The target was a DUF3617 domain-containing protein from an unclassified Sphingomonas.

Target sequence: MPRVPLFAALALPLAACGSGGPTVTATNASMAEVATKVADASAGGDMISPGRWEGTMTMHHMQMPDMDKVPPAARAQLERRMGAARPFVSCVTEEEIKAQHGFFTGEDADNKSCRYDHFTMAGGKIDAAMKCTMPTGAMTTAMTGTYSPDAYHMDMASKTEGNAAIGGMSISIDARRAGACRGTPDEH

Starting binder sequence: SVEKLKQKAPYNALPIKAYYPVEILIEQGVDKEFVREVIRKLIDQYPGYGKEVKEEFEELEKKL

Nothing here was measured experimentally; all structures and binding effects were computational predictions.

The first mutant combined I24->V, F34->E and E52->Q. In the binder, I24 had packed against target Q77, L78 and R81, F34 had covered target D66, K69 and V70, and E52 had sat near the like charge of target E107. The model returned greatly impaired binding. V24 kept its neighbors and Q52 grazed E107, but E34 found no stable partner. Trading an aromatic ring for an acid beside D66 was the likeliest cause, and the starting design remained the parent sequence.

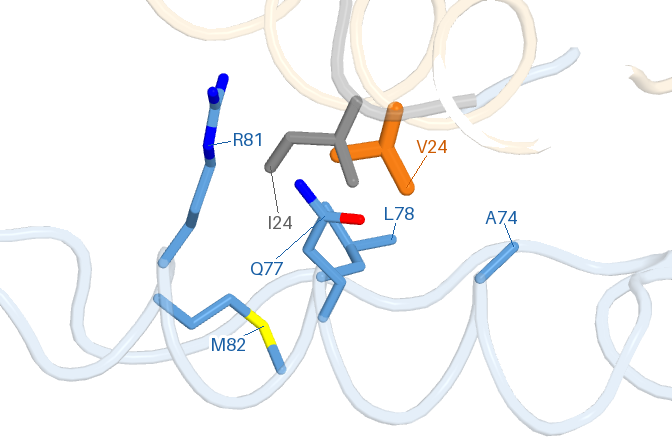
I24->V beside target Q77, L78 and R81, with the old side chain in gray, the new one in orange and target residues in blue. Dashes in these pictures mark polar contacts in a single prediction; the text goes by what most predictions agree on, which may be fewer bonds.

Next came Y11->F, L14->Y, I24->M and K41->E. Y11 had rested on target F103, G106 and E107, L14 on target M156, M169 and I171, and I24 on the helix carrying target L78. K41 had formed a salt bridge with target D66 and a hydrogen bond to N163. The predicted verdict was a much poorer binder. No reliable placement on the target emerged, leaving no contacts to interpret, though charge reversal at 41 and crowding at 14 were plausible culprits.

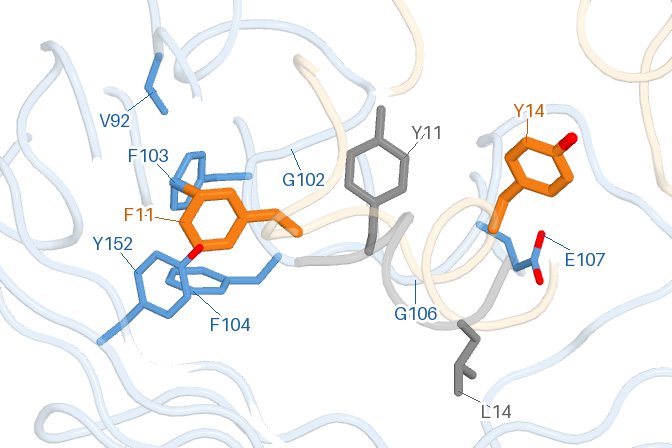
Y11->F and L14->Y, with target F103, F104, E107 and Y152.

The following mutant carried N12->R, L42->W and G50->K. Only L42 had been properly engaged, against target A165 and I166; G50 had skimmed target E107 and D108, and N12 had no lasting contact. These mutations shifted predicted binding unfavorably. W42 reached target M62, I166 and M169, K50 met D108, and R12 hardly engaged. The whole binder moved, and its K17 lost target M59, suggesting that the indole was too bulky to fit without displacing it.

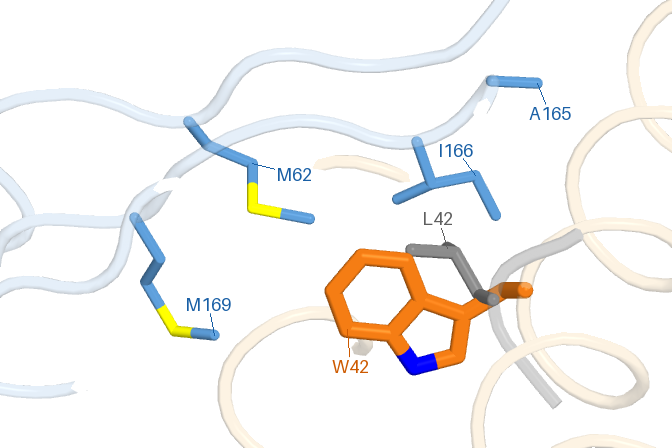
L42->W among target M62, A165, I166 and M169.

Y11->H, V38->A, K41->E and Q45->F were tried together. Y11 had lain on target F103, V38 had brushed target A165, and K41 had paired with target D66. Q45 had hydrogen-bonded to target T160 and the backbone of A165 and I166. The binder showed a large loss in computed affinity. H11 bonded to the F103 backbone, A38 changed little, and F45 packed on target M134 and M139, but the D66 salt bridge and the glutamine's hydrogen bonds were gone. The binder also shifted, pulling P10 off target F103, F104 and Y152. The added hydrophobic contact apparently could not replace the polar anchors.

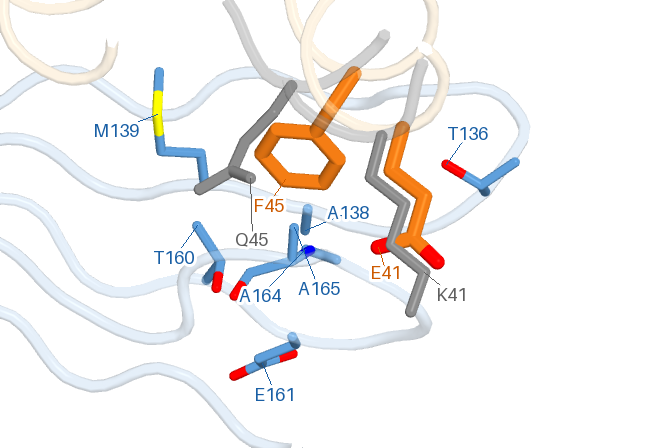
Q45->F and K41->E near target M139, T160, A164 and A165.

P21->A was made alone, in the binder's second helix, where the proline had packed on target M62 and M82. The model indicated improved binding. Alanine kept both contacts, while binder K17, a turn away, gained target M82, M169 and a hydrogen bond to the M57 backbone. Proline lacks the amide hydrogen that a helix needs, so replacing it probably let this segment seat better. This mutant became the parent sequence.

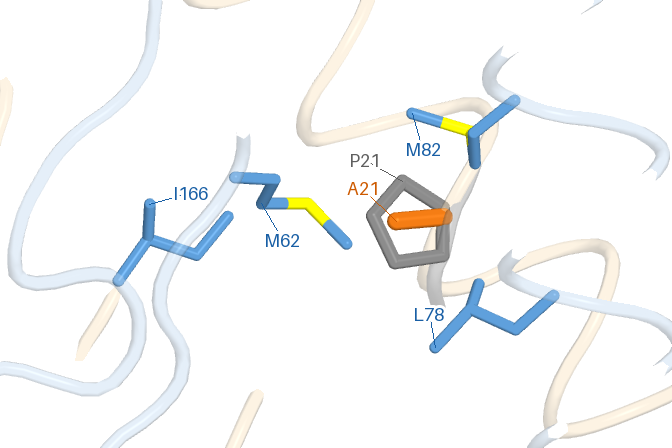
P21->A with target M62, L78, M82 and I166.

On that background came K6->I, Y20->A and I24->M. K6 had touched target F88, Y20 had lain against target R86, and I24 had contacted target Q77, L78, R81 and M82. The mutant was predicted to be a weaker binder. I6 retained F88, but A20 met M82 instead of R86, and M24 kept only L78 and R81. Thinner packing along this face of the helix was a reasonable explanation.

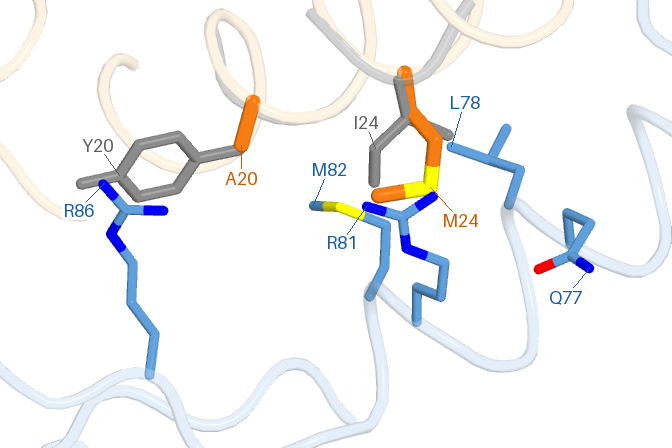
I24->M and Y20->A near target L78, R81, M82 and R86.

Another mutant brought together Y11->A, I24->V and Y49->N. Y11 had been resting on target T105 and G106, I24 on target Q77, L78, R81 and M82, and Y49 only lightly on target M139 and T141. Modelled binding stayed about where it was, and the parent sequence was kept. A11 held T105 and made a main-chain hydrogen bond with target F103, V24 lost only M82, and N49 stayed peripheral. Neither ring seemed essential, and the tolerance of valine strengthened the case against F34->E in the first mutant.

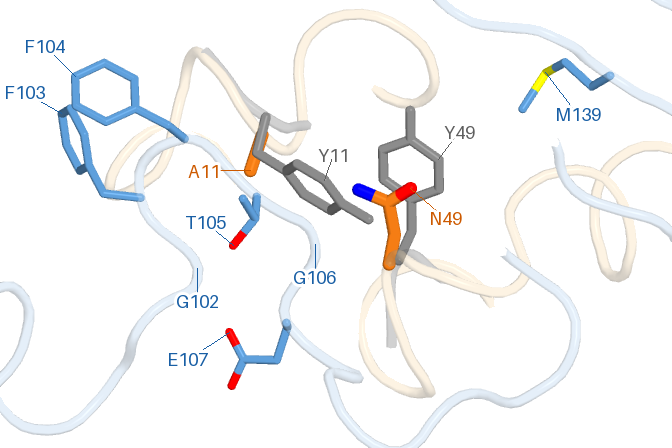
Y11->A and Y49->N with target F103, T105, G106, E107 and M139.

K6->V, L25->I and Y46->L altered residues that had touched target F88, V70 and M139, respectively. The binder showed rough parity with the parent sequence in predicted affinity. V6 stayed on F88, I25 switched to target L78, and L46 lost steady contact. These looked like accommodating edge positions, and none of the mutations was retained.

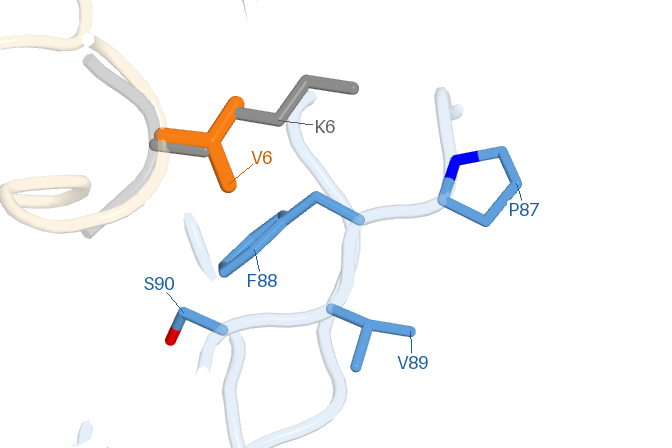
K6->V beside target P87, F88, V89 and S90.

Then came N12->Y, K17->M and P47->S. N12 had been free of the target, K17 had stretched across target M57, T58, M59, M82 and M169, and P47 had packed on target C114, C132 and M134. The calculation gave improved binding. M17 occupied much the same site, adding target I171 while losing M169 and the backbone hydrogen bond; Y12 and S47 made only glancing contacts. Methionine offers lysine's reach without a charge to bury, which probably suited this greasy surface, although its effect was not isolated. All three mutations entered the parent sequence.

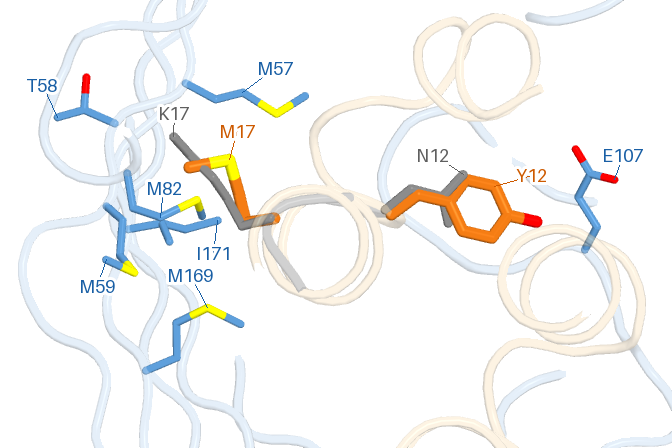
K17->M and N12->Y with target M57, M59, M82, E107 and I171.

The next mutant contained P10->L, A21->D and Y49->R. P10 had nestled against target F103, F104 and Y152, A21 against target M62 and M82, and Y49 against target M130. The prediction was for a severely impaired binder. L10 exchanged Y152 for target M154, and R49 made only faint contacts. D21 left both methionines for target L78 and a salt bridge with R81. That ion pair may not have repaid the cost of an acid in a hydrophobic site, and losing the compact proline at the start of the helix could also have hurt.

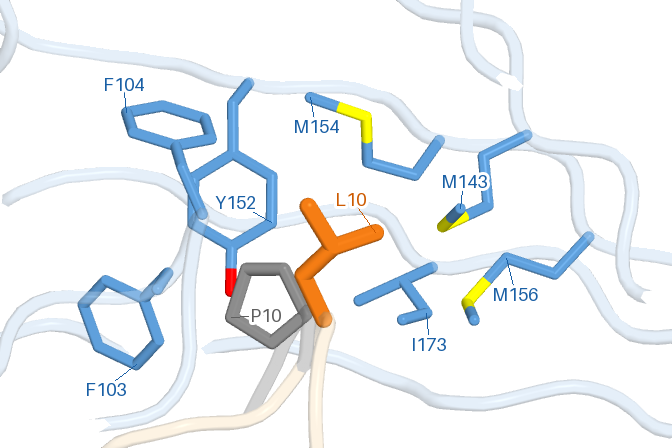
P10->L among target F103, F104, Y152 and M154.

Y12->N, E37->K, S47->Q and G48->P followed. Y12 and S47 had just grazed target E107 and M134, E37 had no regular partner, and the G48 backbone had hydrogen-bonded to target N111. The set left predicted binding essentially unchanged and was not adopted. N12, K37 and Q47 engaged little or not at all. P48 kept the hydrogen bond and added target S113, C114, C132 and M134, perhaps offset by binder D44 losing its hold on target M134 and T136. That positions 12 and 47 could be changed again favored M17 as the source of the earlier gain.

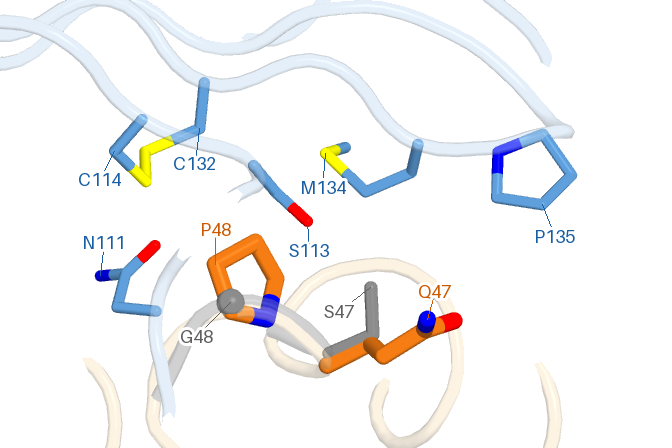
G48->P and S47->Q near target N111, C114, C132, M134 and P135.

In the A9->S, Y20->E and Q28->T mutant, the original residues had packed on target F88, on M82 and R86, and on A74 and Q77, respectively. Computed affinity was on a par with the parent sequence, which was kept. S9 hydrogen-bonded to the target F103 backbone, T28 held the same neighbors, and E20 preserved its packing while forming a salt bridge with R86. A complementary charge could apparently stand in for the ring at 20.

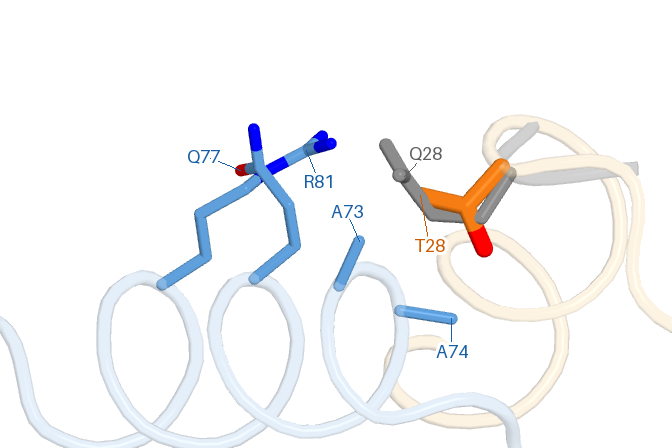
Q28->T beside target A73, A74, Q77 and R81.

The next combination was A9->I, R36->K, E37->K and G48->F. A9 had touched target F88, G48 had offered only its backbone to target N111, and R36 and E37 had no stable contacts. The model reported stronger binding. I9 spanned target M57, F88 and I173, while F48 kept the N111 bond and covered target C114, C132, M134 and M139. Neither lysine engaged. Filling two hydrophobic patches probably explained the gain, though their shares could not be separated, and all four mutations passed into the parent sequence.

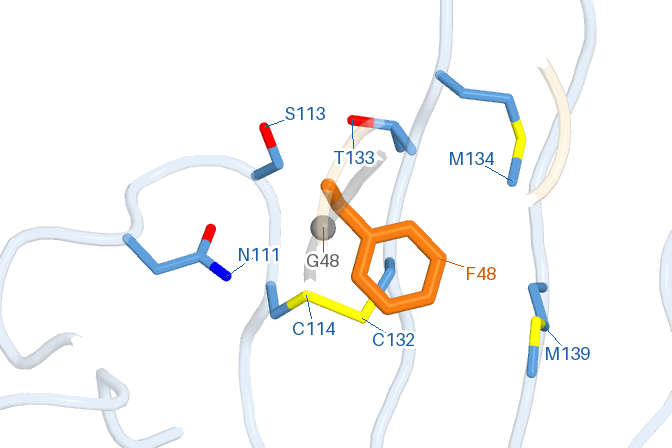
G48->F with target N111, C114, C132, M134 and M139.

K8->G, A21->Q and Q28->M were then introduced. K8 had formed a salt bridge with target E96, A21 had packed on target M62 and M82, and Q28 on target A74 and Q77. The predicted verdict was an equivalent binder, and the mutations were dropped. G8 gave up the salt bridge, Q21 lay on target M59 and M62, and M28 added target A73. The bridge seemed dispensable in this combination, and position 21 evidently had room for a longer, uncharged side chain.

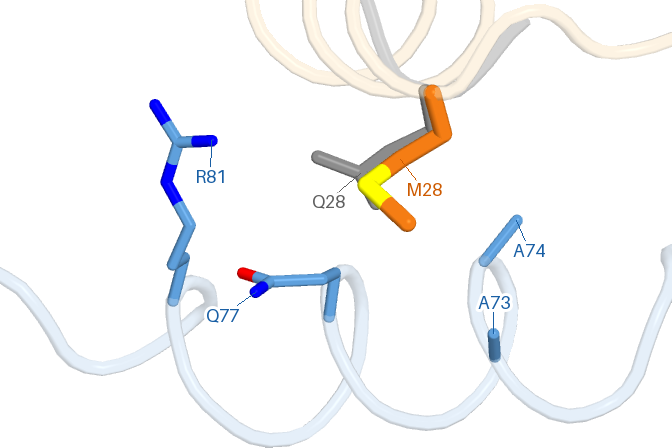
Q28->M against target A73, A74, Q77 and R81.

Q28->N alone shortened the side chain that had rested on target A74 and Q77. It left modelled binding about where it was, so glutamine stayed. Asparagine made the same contacts, which, with the threonine and methionine results, suggested an undemanding position at the rim.

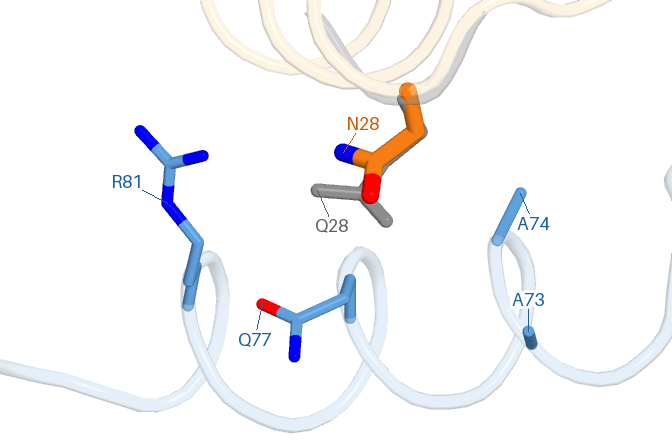
Q28->N near target A73, A74, Q77 and R81.

Q7->M, Y20->R and E27->V came next. Q7 had hydrogen-bonded to the backbone of target V89 and C91, Y20 had packed on target M82 and R86, and E27 had paired with target R81. Predicted affinity fell below that of the parent sequence. M7 and V27 both lost contact, and R20 kept its packing but brought positive charge close to R81 and R86. Repulsion and the missing polar bonds probably both contributed.

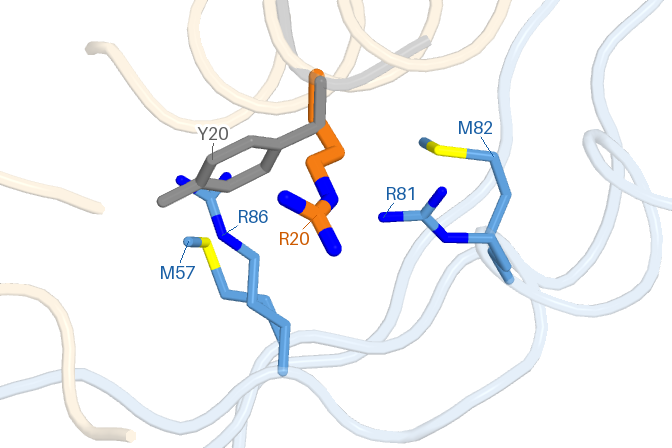
Y20->R with target M57, R81, M82 and R86.

With L25->A, D44->I and E52->A, the residues replaced had respectively touched target V70, hydrogen-bonded to target T136 and sat near target E107. The model showed no appreciable change in binding, and the parent sequence stood. A25 only brushed target L78, I44 packed on target P135 and T136, and A52 made no contact. Relieving the like-charge pairing brought no net benefit, so these sites appeared secondary, unless gains and losses cancelled.

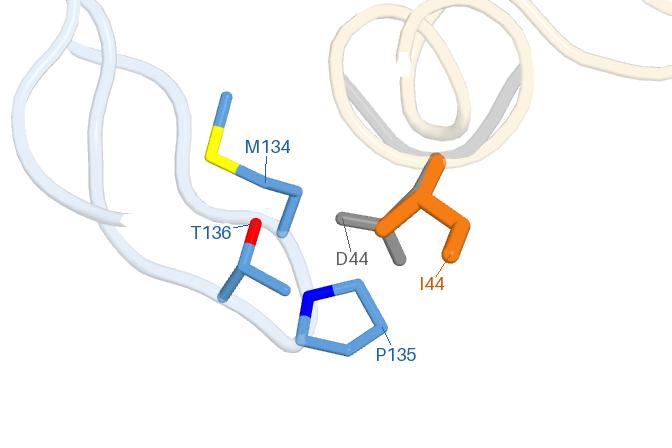
D44->I beside target M134, P135 and T136.

M17->Y, Y20->W, Q45->L and Y46->I were also tested. M17 had filled the site around target M57, M59 and I171, Y20 had covered target M82 and R86, Q45 had bonded to target T160 and the A165 and I166 backbone, and Y46 had touched target M139. The mutant was predicted to be an impaired binder. Y17 and W20 both packed extensively, but I46 disengaged, L45 could not reproduce the glutamine's hydrogen bonds, and binder K41 lost its bond to target N163. As with Q45->F, dismantling this polar network was a likely cost, though the larger rings may have contributed.

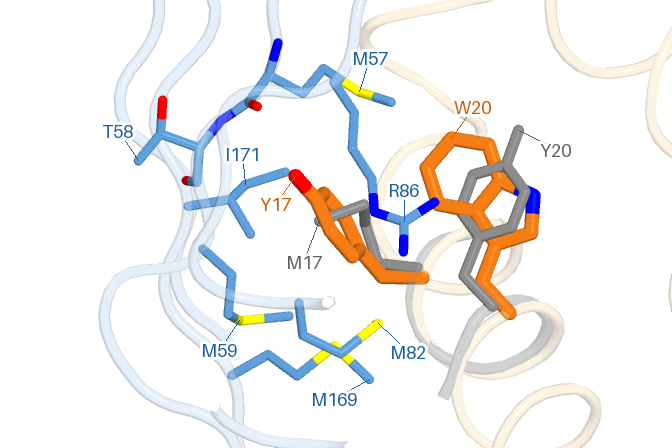
M17->Y and Y20->W among target M57, M59, M82, R86 and I171.

The best design overall carried A9->I, N12->Y, K17->M, P21->A, R36->K, E37->K, P47->S and G48->F. It was predicted to bind far better than the starting design, with a confidently modelled interface.

Final binder sequence: SVEKLKQKIPYYALPIMAYYAVEILIEQGVDKEFVKKVIRKLIDQYSFYGKEVKEEFEELEKKL

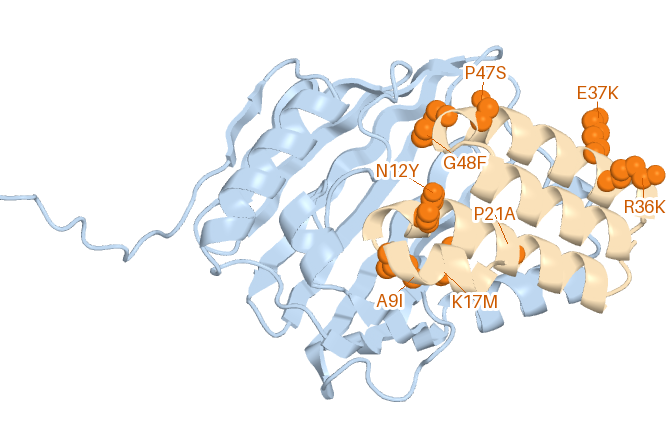
The final complex, with the target in pale blue, the binder in pale orange and side chains differing from the start as orange spheres.

The predictions favored a hydrophobic binder face matched to this methionine-rich target: I9 against target M57, F88 and I173, P10 against target F103, F104 and Y152, L14 and M17 around target I171, and F48 over target C114, C132, M134 and M139. Alanine suited position 21, and the better designs kept a branched aliphatic residue at 24, phenylalanine at 34 and leucine at 42. Around this core, they retained K41 for target D66, Q45 for target T160 and the nearby backbone, and E27 for target R81, with tyrosine or glutamate at 20 facing target R86. Positions 12, 25, 28, 47 and 52 looked permissive.

The predictions argued against proline at 21, acids at 21, 34 or 41, positive charge at 20, tryptophan at 42 and hydrophobic replacements for Q45. Apart from P21->A, these preferences were inferred from mutants with several simultaneous changes. Added bulk looked most useful where it filled an open hydrophobic patch and left the polar anchors intact.